Scientist: The target is an antitoxin from unclassified Candidatus Altiarchaeales: MTTASHYVFMDLEEMIKNGKYSKLHEISEKYSDRYNEDNELQTICDKIINSLATENQQELENIKKDLQQLINTRKMQTGGGSRLWFEDRR

The starting nanobody, numbered sequentially, is: QVQLQESGGGSVQPGGSLTLSCAASGYTPSIAVMGWFRQAPGKENEGVAAIGRSTGTVTYADSVKGRFTISRDNAKDTVYLRMNSLKPEDTAIYYCASYGYDPDTKEWKRYWGQGTQVTVSS

This is the structural model for those sequences.
Amino acid sequence: MTTASHYVFMDLEEMIKNGKYSKLHEISEKYSDRYNEDNELQTICDKIINSLATENQQELENIKKDLQQLINTRKMQTGGGSRLWFEDRR
Amino acid sequence: QVQLQESGGGSVQPGGSLTLSCAASGYTPSIAVMGWFRQAPGKENEGVAAIGRSTGTVTYADSVKGRFTISRDNAKDTVYLRMNSLKPEDTAIYYCASYGYDPDTKEWKRYWGQGTQVTVSS
């Protein structure tokens, strides 16, 4: 597993921080191979899009927590610390 | 442009059922979600149900869970809202909506149908 395969989670975390959910489509296309292999990520992102589509703010807040938790879990699966996300493996 | 054509509204007694349908046309590959809103007199718009094109993931408002079912027919770009156990509180104008990413403007766009009246009264 390479450091490049985790950039999707960095971009998703920035999206959450900035509240710019318009970037979700661009992120999914930019990292399409990694995005398409992660069914749990796809389902959570579809729930985000559904909550935006129906303007359900309470559901959006709940799902944002779920996405953040998934991001944190994926970071731990790859190296046990957030700093390891940002370094190339040798 | 996406165009939405609704049908299926009407009047029923409490406990009754109705099925709304919404056919999408135009540039439908850009649609990520289709769903339903409703607006009752004196209330704000409420998102009722949505179904995603990609995974078929469905979501519902708490007020309709267990009574309403959203589904789709991908061959016809059509979504349905089956409404069971209808209550007077479900009386509203129901709007079909599509929600999709427009790559030209880099914005999410929502398109609306004209609305169909659902009335639940004895």

Colleague: All structures and outcomes here are computed predictions, unconfirmed by experiment.

Scientist: What is the net effect on binding of T59P, in CDR2?

Colleague: A large predicted loss. The threonine rests against target N50, and with proline no reliable complex emerges. Proline may distort the backbone there.

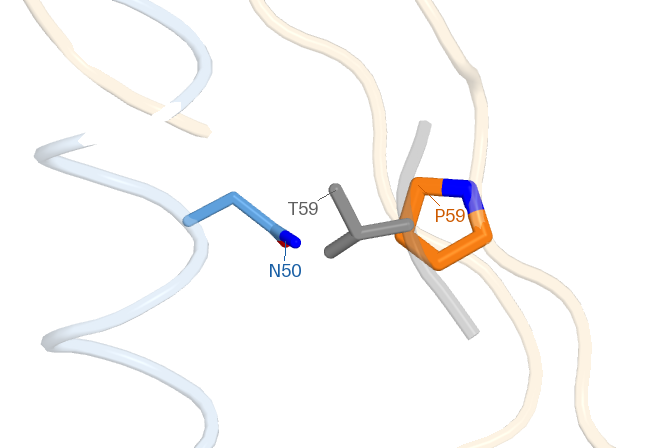
T59P beside target N50, with the old side chain gray, the new one orange and target residues blue. In every panel, a dashed line is a polar contact in that particular model; the discussion ignores those that don't recur across predictions.

Scientist: Do S54R, T57I and V58T, all in CDR2, leave binding intact?

Colleague: Yes, predicted binding is essentially untouched. Arginine adds a salt bridge to target D46 and a hydrogen bond to target Q42, while positions 57 and 58 keep their contacts. Binder W108 loses its hydrogen bond to the backbone of target Y21, perhaps offsetting the gains. The starting sequence remains the working design.

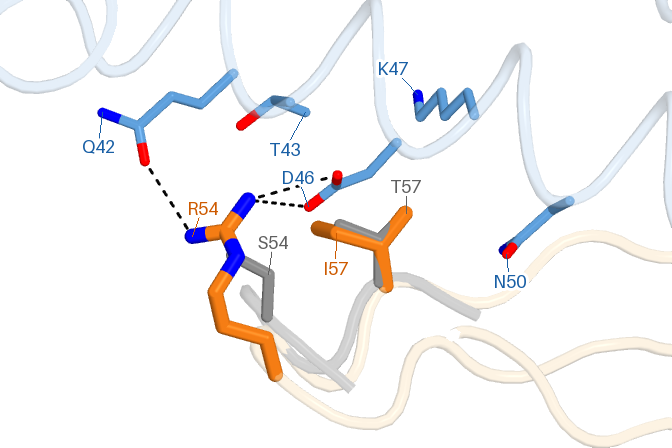
T57I and S54R near target Q42, D46, K47 and N50.

Scientist: If G52S, T55S and V58T are made in that loop, does binding suffer?

Colleague: No, it is predicted to improve. Binder S52 lies against target D46, whereas glycine only grazes target N50, and binder S55 keeps the hydrogen bond to D46. The new packing may help, although binder W108 again loses its backbone bond and no mutation is isolated. All three enter the working design.

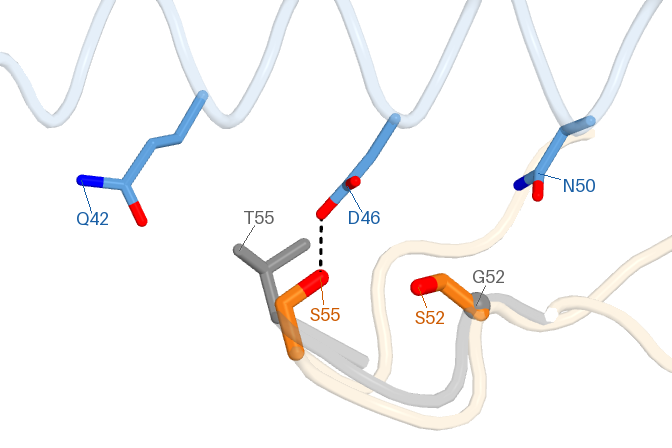
T55S and G52S near target Q42, D46 and N50.

Scientist: Would you expect A50V and S52N in CDR2, with Y99A in CDR3, to loosen the hold?

Colleague: Yes, the modelled hold loosens sharply, leaving no dependable placement. Alanine removes a ring that covers target I49, L52 and A53, and the larger CDR2 residues may crowd target N50 and D46.

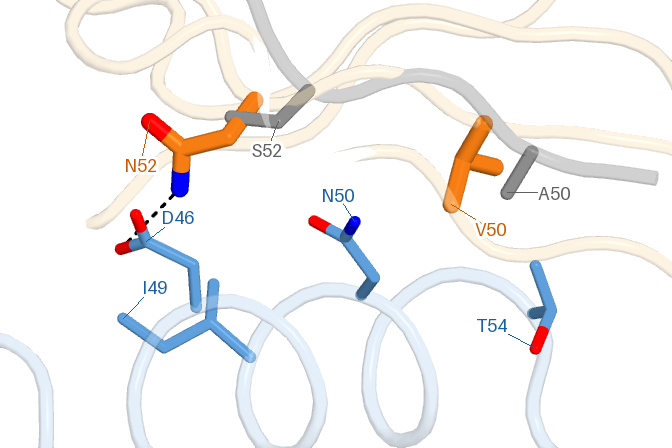
S52N and A50V near target D46 and N50.

Scientist: What is the net effect of V33L in CDR1, S55H in CDR2 and K106Y in CDR3?

Colleague: A large predicted loss, with no trustworthy complex. Binder V33 nestles against target I49, N50 and A53, where leucine may not fit, and histidine could break the serine's bond to target D46. The lysine only skims target S22 and E26.

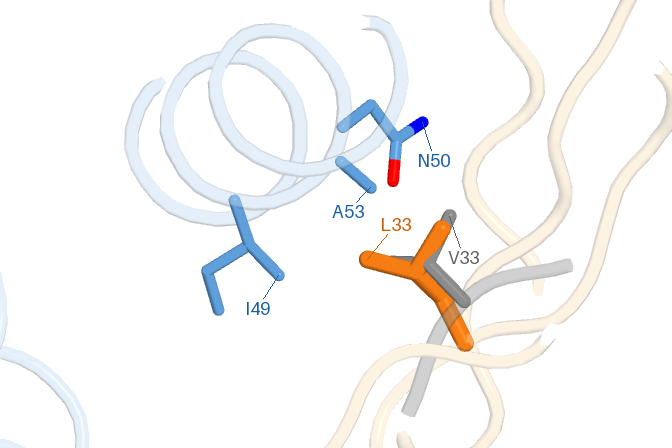
V33L beside target I49, N50 and A53.

Scientist: Does T57K alone leave binding intact?

Colleague: No, it badly impairs predicted binding, and the docking becomes uncertain. The threonine lies against target D46 and K47, so a long, positive side chain may be crowded or repelled by K47.

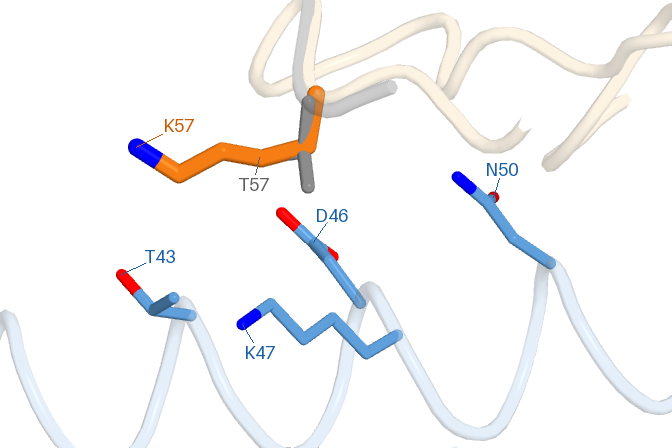
T57K among target T43, D46, K47 and N50.

Scientist: With V33M, T58Q and the CDR3 mutation R110F, would binding suffer?

Colleague: Yes, severely, in a prediction that yields no clear arrangement. Binder R110 forms a salt bridge with target E55 and hydrogen bonds to the backbone of target L52 and A53. Phenylalanine can do neither, though the other mutations may share the blame.

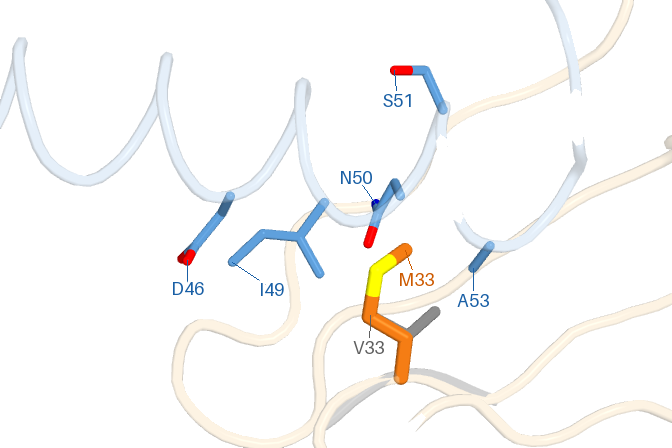
V33M laid onto the earlier design's pose, near target I49, N50 and A53.

Scientist: Would you expect T57I with R110V to loosen the hold?

Colleague: Yes, the computed hold is far weaker, with no credible complex. Isoleucine at 57 is tolerated in an earlier candidate, so suspicion falls on losing the arginine's bonds to target L52, A53 and E55.

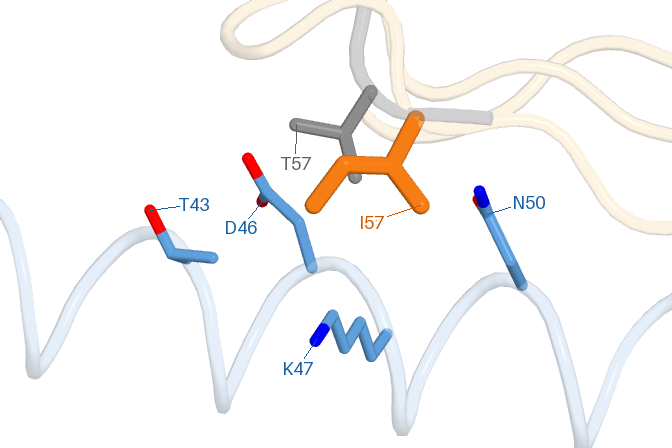
T57I among target T43, D46, K47 and N50.

Scientist: What do V33A, I51L in CDR2, and R110S do to binding overall?

Colleague: They bring a large predicted loss and an unresolved placement. Alanine offers less surface to target I49 and A53, and serine cannot replace the salt bridge to target E55. Binder I51 only brushes target N50, so it seems a less likely cause.

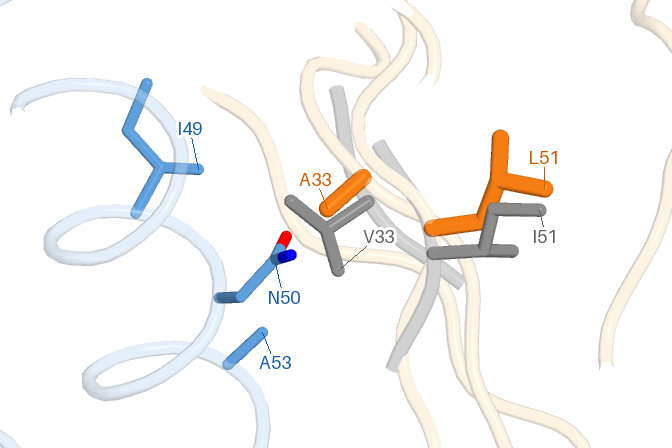
V33A and I51L near target I49, N50 and A53.

Scientist: Do S54N, T58N and the CDR3 mutation Y101H leave binding intact?

Colleague: No, they impair it in the prediction. Histidine still meets target H25 but lacks the tyrosine's hydrogen bond to target E26. Position 54 loses its faint touch on target D46, and 58 stays marginal. The smaller ring may contribute.

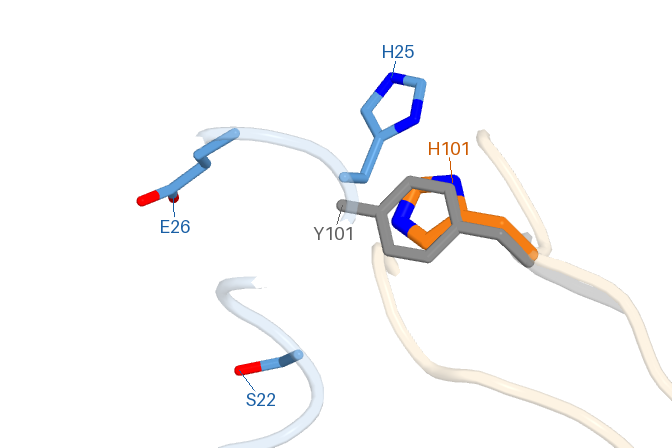
Y101H beside target S22, H25 and E26.

Scientist: If S52T, S55D and T58D are made, does binding suffer?

Colleague: Yes, predicted binding suffers greatly, and no convincing complex forms. Both serines contact target D46. Aspartate at 55 would put like charges together, and a branched threonine at 52 may fit poorly.

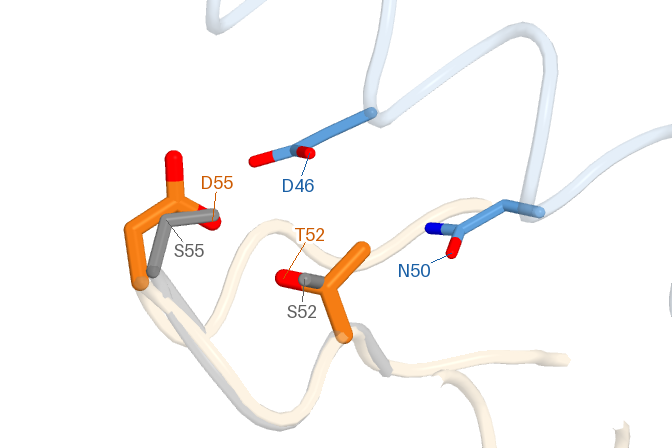
S52T and S55D laid onto the earlier design's pose, near target D46 and N50.

Scientist: Would T57I, Y101N and R110S loosen the hold?

Colleague: Yes, the expected hold weakens greatly, and the binder has no assured position. This candidate gives up both the ring against target H25 and the charge paired with target E55, and either could matter.

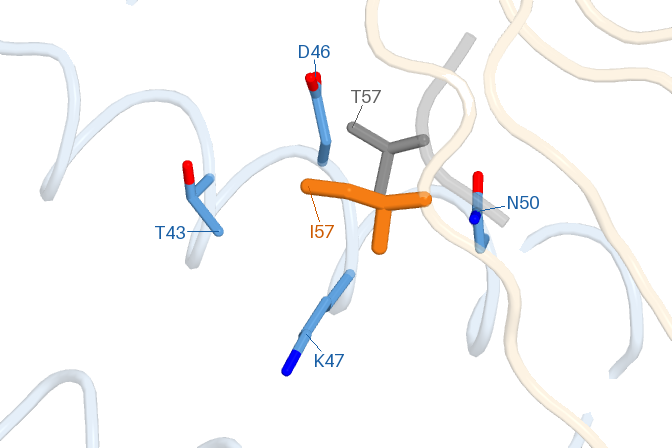
T57I near target T43, D46, K47 and N50.

Scientist: What is the net effect of T57I with Y101W?

Colleague: A predicted gain. Tryptophan spans target S22 and H25, hydrogen bonding to H25 instead of E26. Isoleucine trades target K47 for T43 and keeps the backbone hydrogen bond with target N50. Elsewhere, binder S54 bonds to target Y35, binder S55 meets target Q42, and binder W108 leaves target S22 but regains its bond to Y21. Both mutations join the working design.

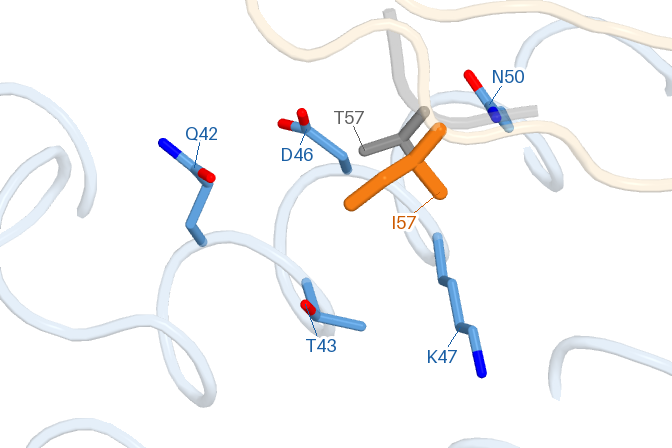
T57I near target T43, D46, K47 and N50.

Scientist: Do the reversions S55T and W101Y leave binding intact?

Colleague: No, modelled binding is impaired. Tyrosine recovers the bond to target E26 but loses target S22. Threonine still bonds to target D46, yet binder S52 loses its contacts there, and binder S54 its bond to target Y35. Either reversion could be responsible.

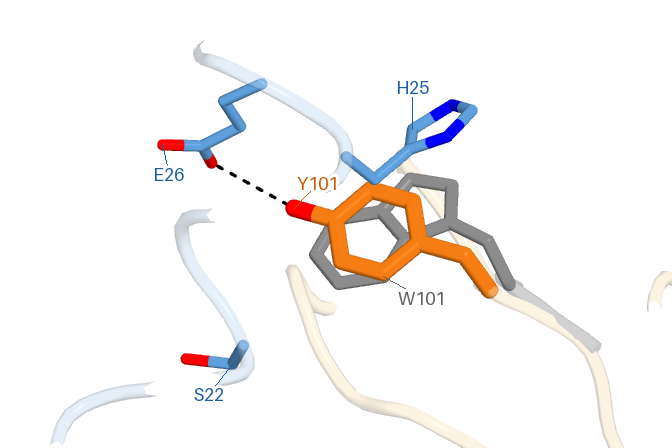
W101Y beside target S22, H25 and E26.

Scientist: Would binding suffer with T59Q and W101L?

Colleague: Yes, it is predicted to fall steeply. Glutamine adds hydrogen bonds to target S51 and T54, but leucine keeps only the packing against target H25, and binder S52 and S54 lose their bonds to target D46 and Y35. New hydrogen bonds evidently need not outweigh losses elsewhere.

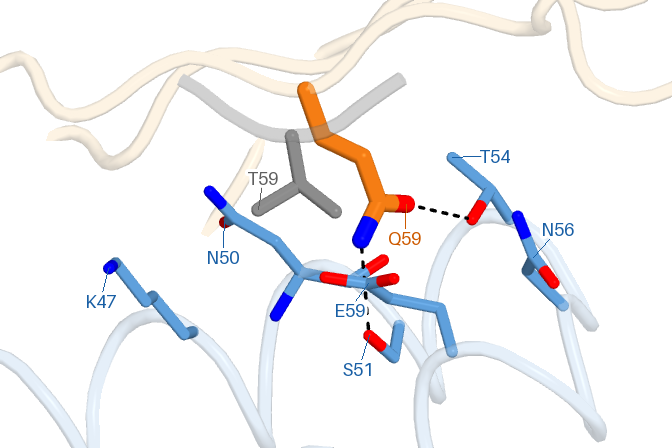
T59Q near target N50, S51 and T54.

Scientist: Would you expect A50Y, S52Y and S55N to loosen the hold?

Colleague: Yes, drastically, with no reliable docking predicted. The small original residues sit close against target N50, D46 and Q42, where there is probably no room for tyrosine rings.

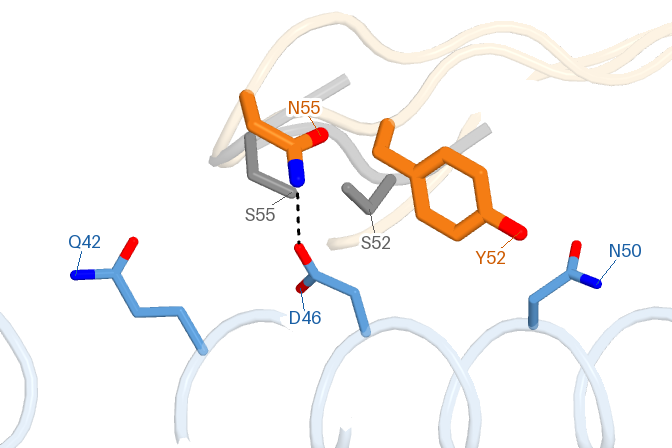
S52Y and S55N near target Q42, D46 and N50.

Scientist: What is the net effect of T59L alone?

Colleague: A gain in predicted binding. Leucine keeps target N50 and also reaches target S51, N56 and E59. That wider packing seems to outweigh the contacts that binder S54, S55 and I57 lose with target Y35, Q42 and D46, respectively. Even polar residues can offer surface to a nonpolar side chain. T59L enters the working design.

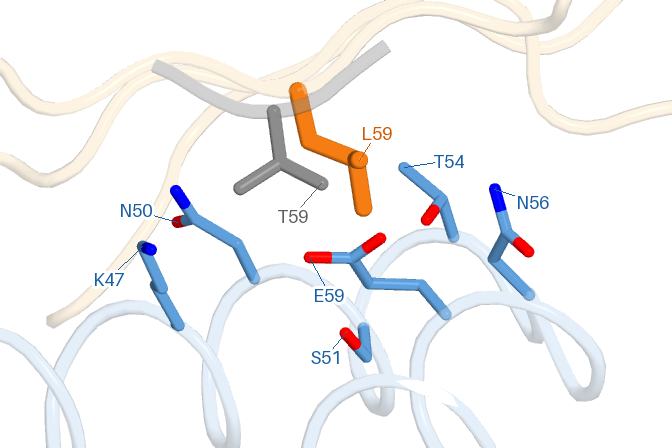
T59L near target N50, S51, N56 and E59.

Scientist: Does I51E leave binding intact?

Colleague: Yes, computed binding is about the same. Either residue only grazes target N50, which may explain why the charge is tolerated. Binder S52 gains a backbone hydrogen bond with N50 to no evident benefit, and the mutation is not kept.

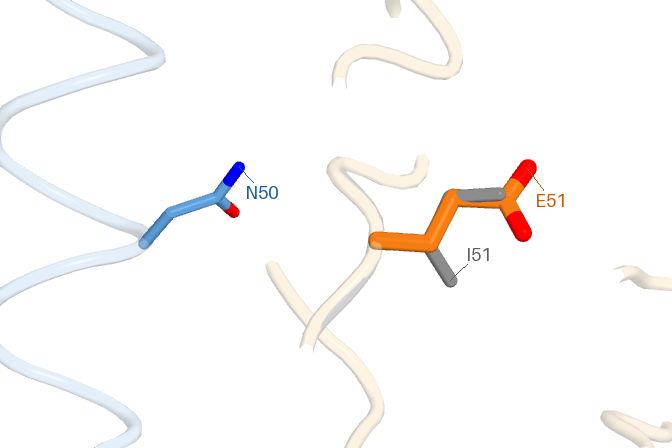
I51E beside target N50.

Scientist: Which design is best overall?

Colleague: The one carrying G52S, T55S, T57I, V58T, T59L and Y101W, predicted to bind far better than the start: QVQLQESGGGSVQPGGSLTLSCAASGYTPSIAVMGWFRQAPGKENEGVAAISRSSGITLYADSVKGRFTISRDNAKDTVYLRMNSLKPEDTAIYYCASYGWDPDTKEWKRYWGQGTQVTVSS

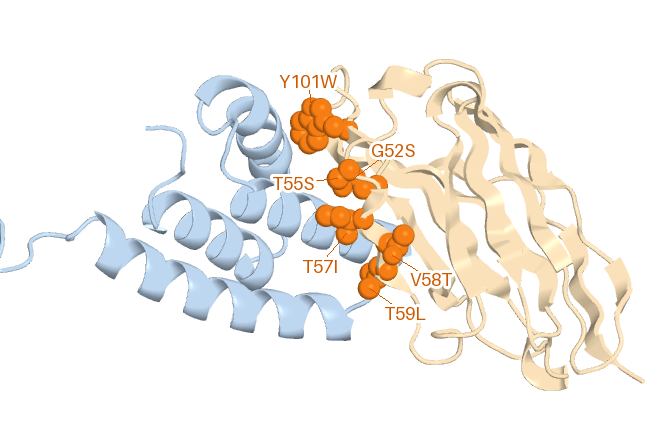
The final complex, with the target pale blue, the binder pale orange and side chains that differ from the start as orange spheres.

Scientist: What does this target want from a binder?

Colleague: The predictions favor nonpolar cover for the target's helical patch of I49, L52 and A53, supplied by binder V33, Y99, W108 and framework F37. Beside it they favor arginine at 110, bonding to the target backbone and E55. Every candidate replacing V33, Y99 or R110 fares far worse, though always with other mutations present.

In CDR2, they favor small residues facing target D46 and N50: alanine at 50 and hydrogen-bonding serines at 52 and 55. Aliphatic side chains suit 57 and 59, with leucine at 59 the only gain traced to a single mutation. In CDR3, a broad aromatic ring at 101 suits target S22 and H25.

They disfavor proline at 59 and lysine at 57. Less certainly, since the evidence comes from combined mutations, they also disfavor bulk at 50 and 52, negative charge facing target D46, and smaller side chains at 101.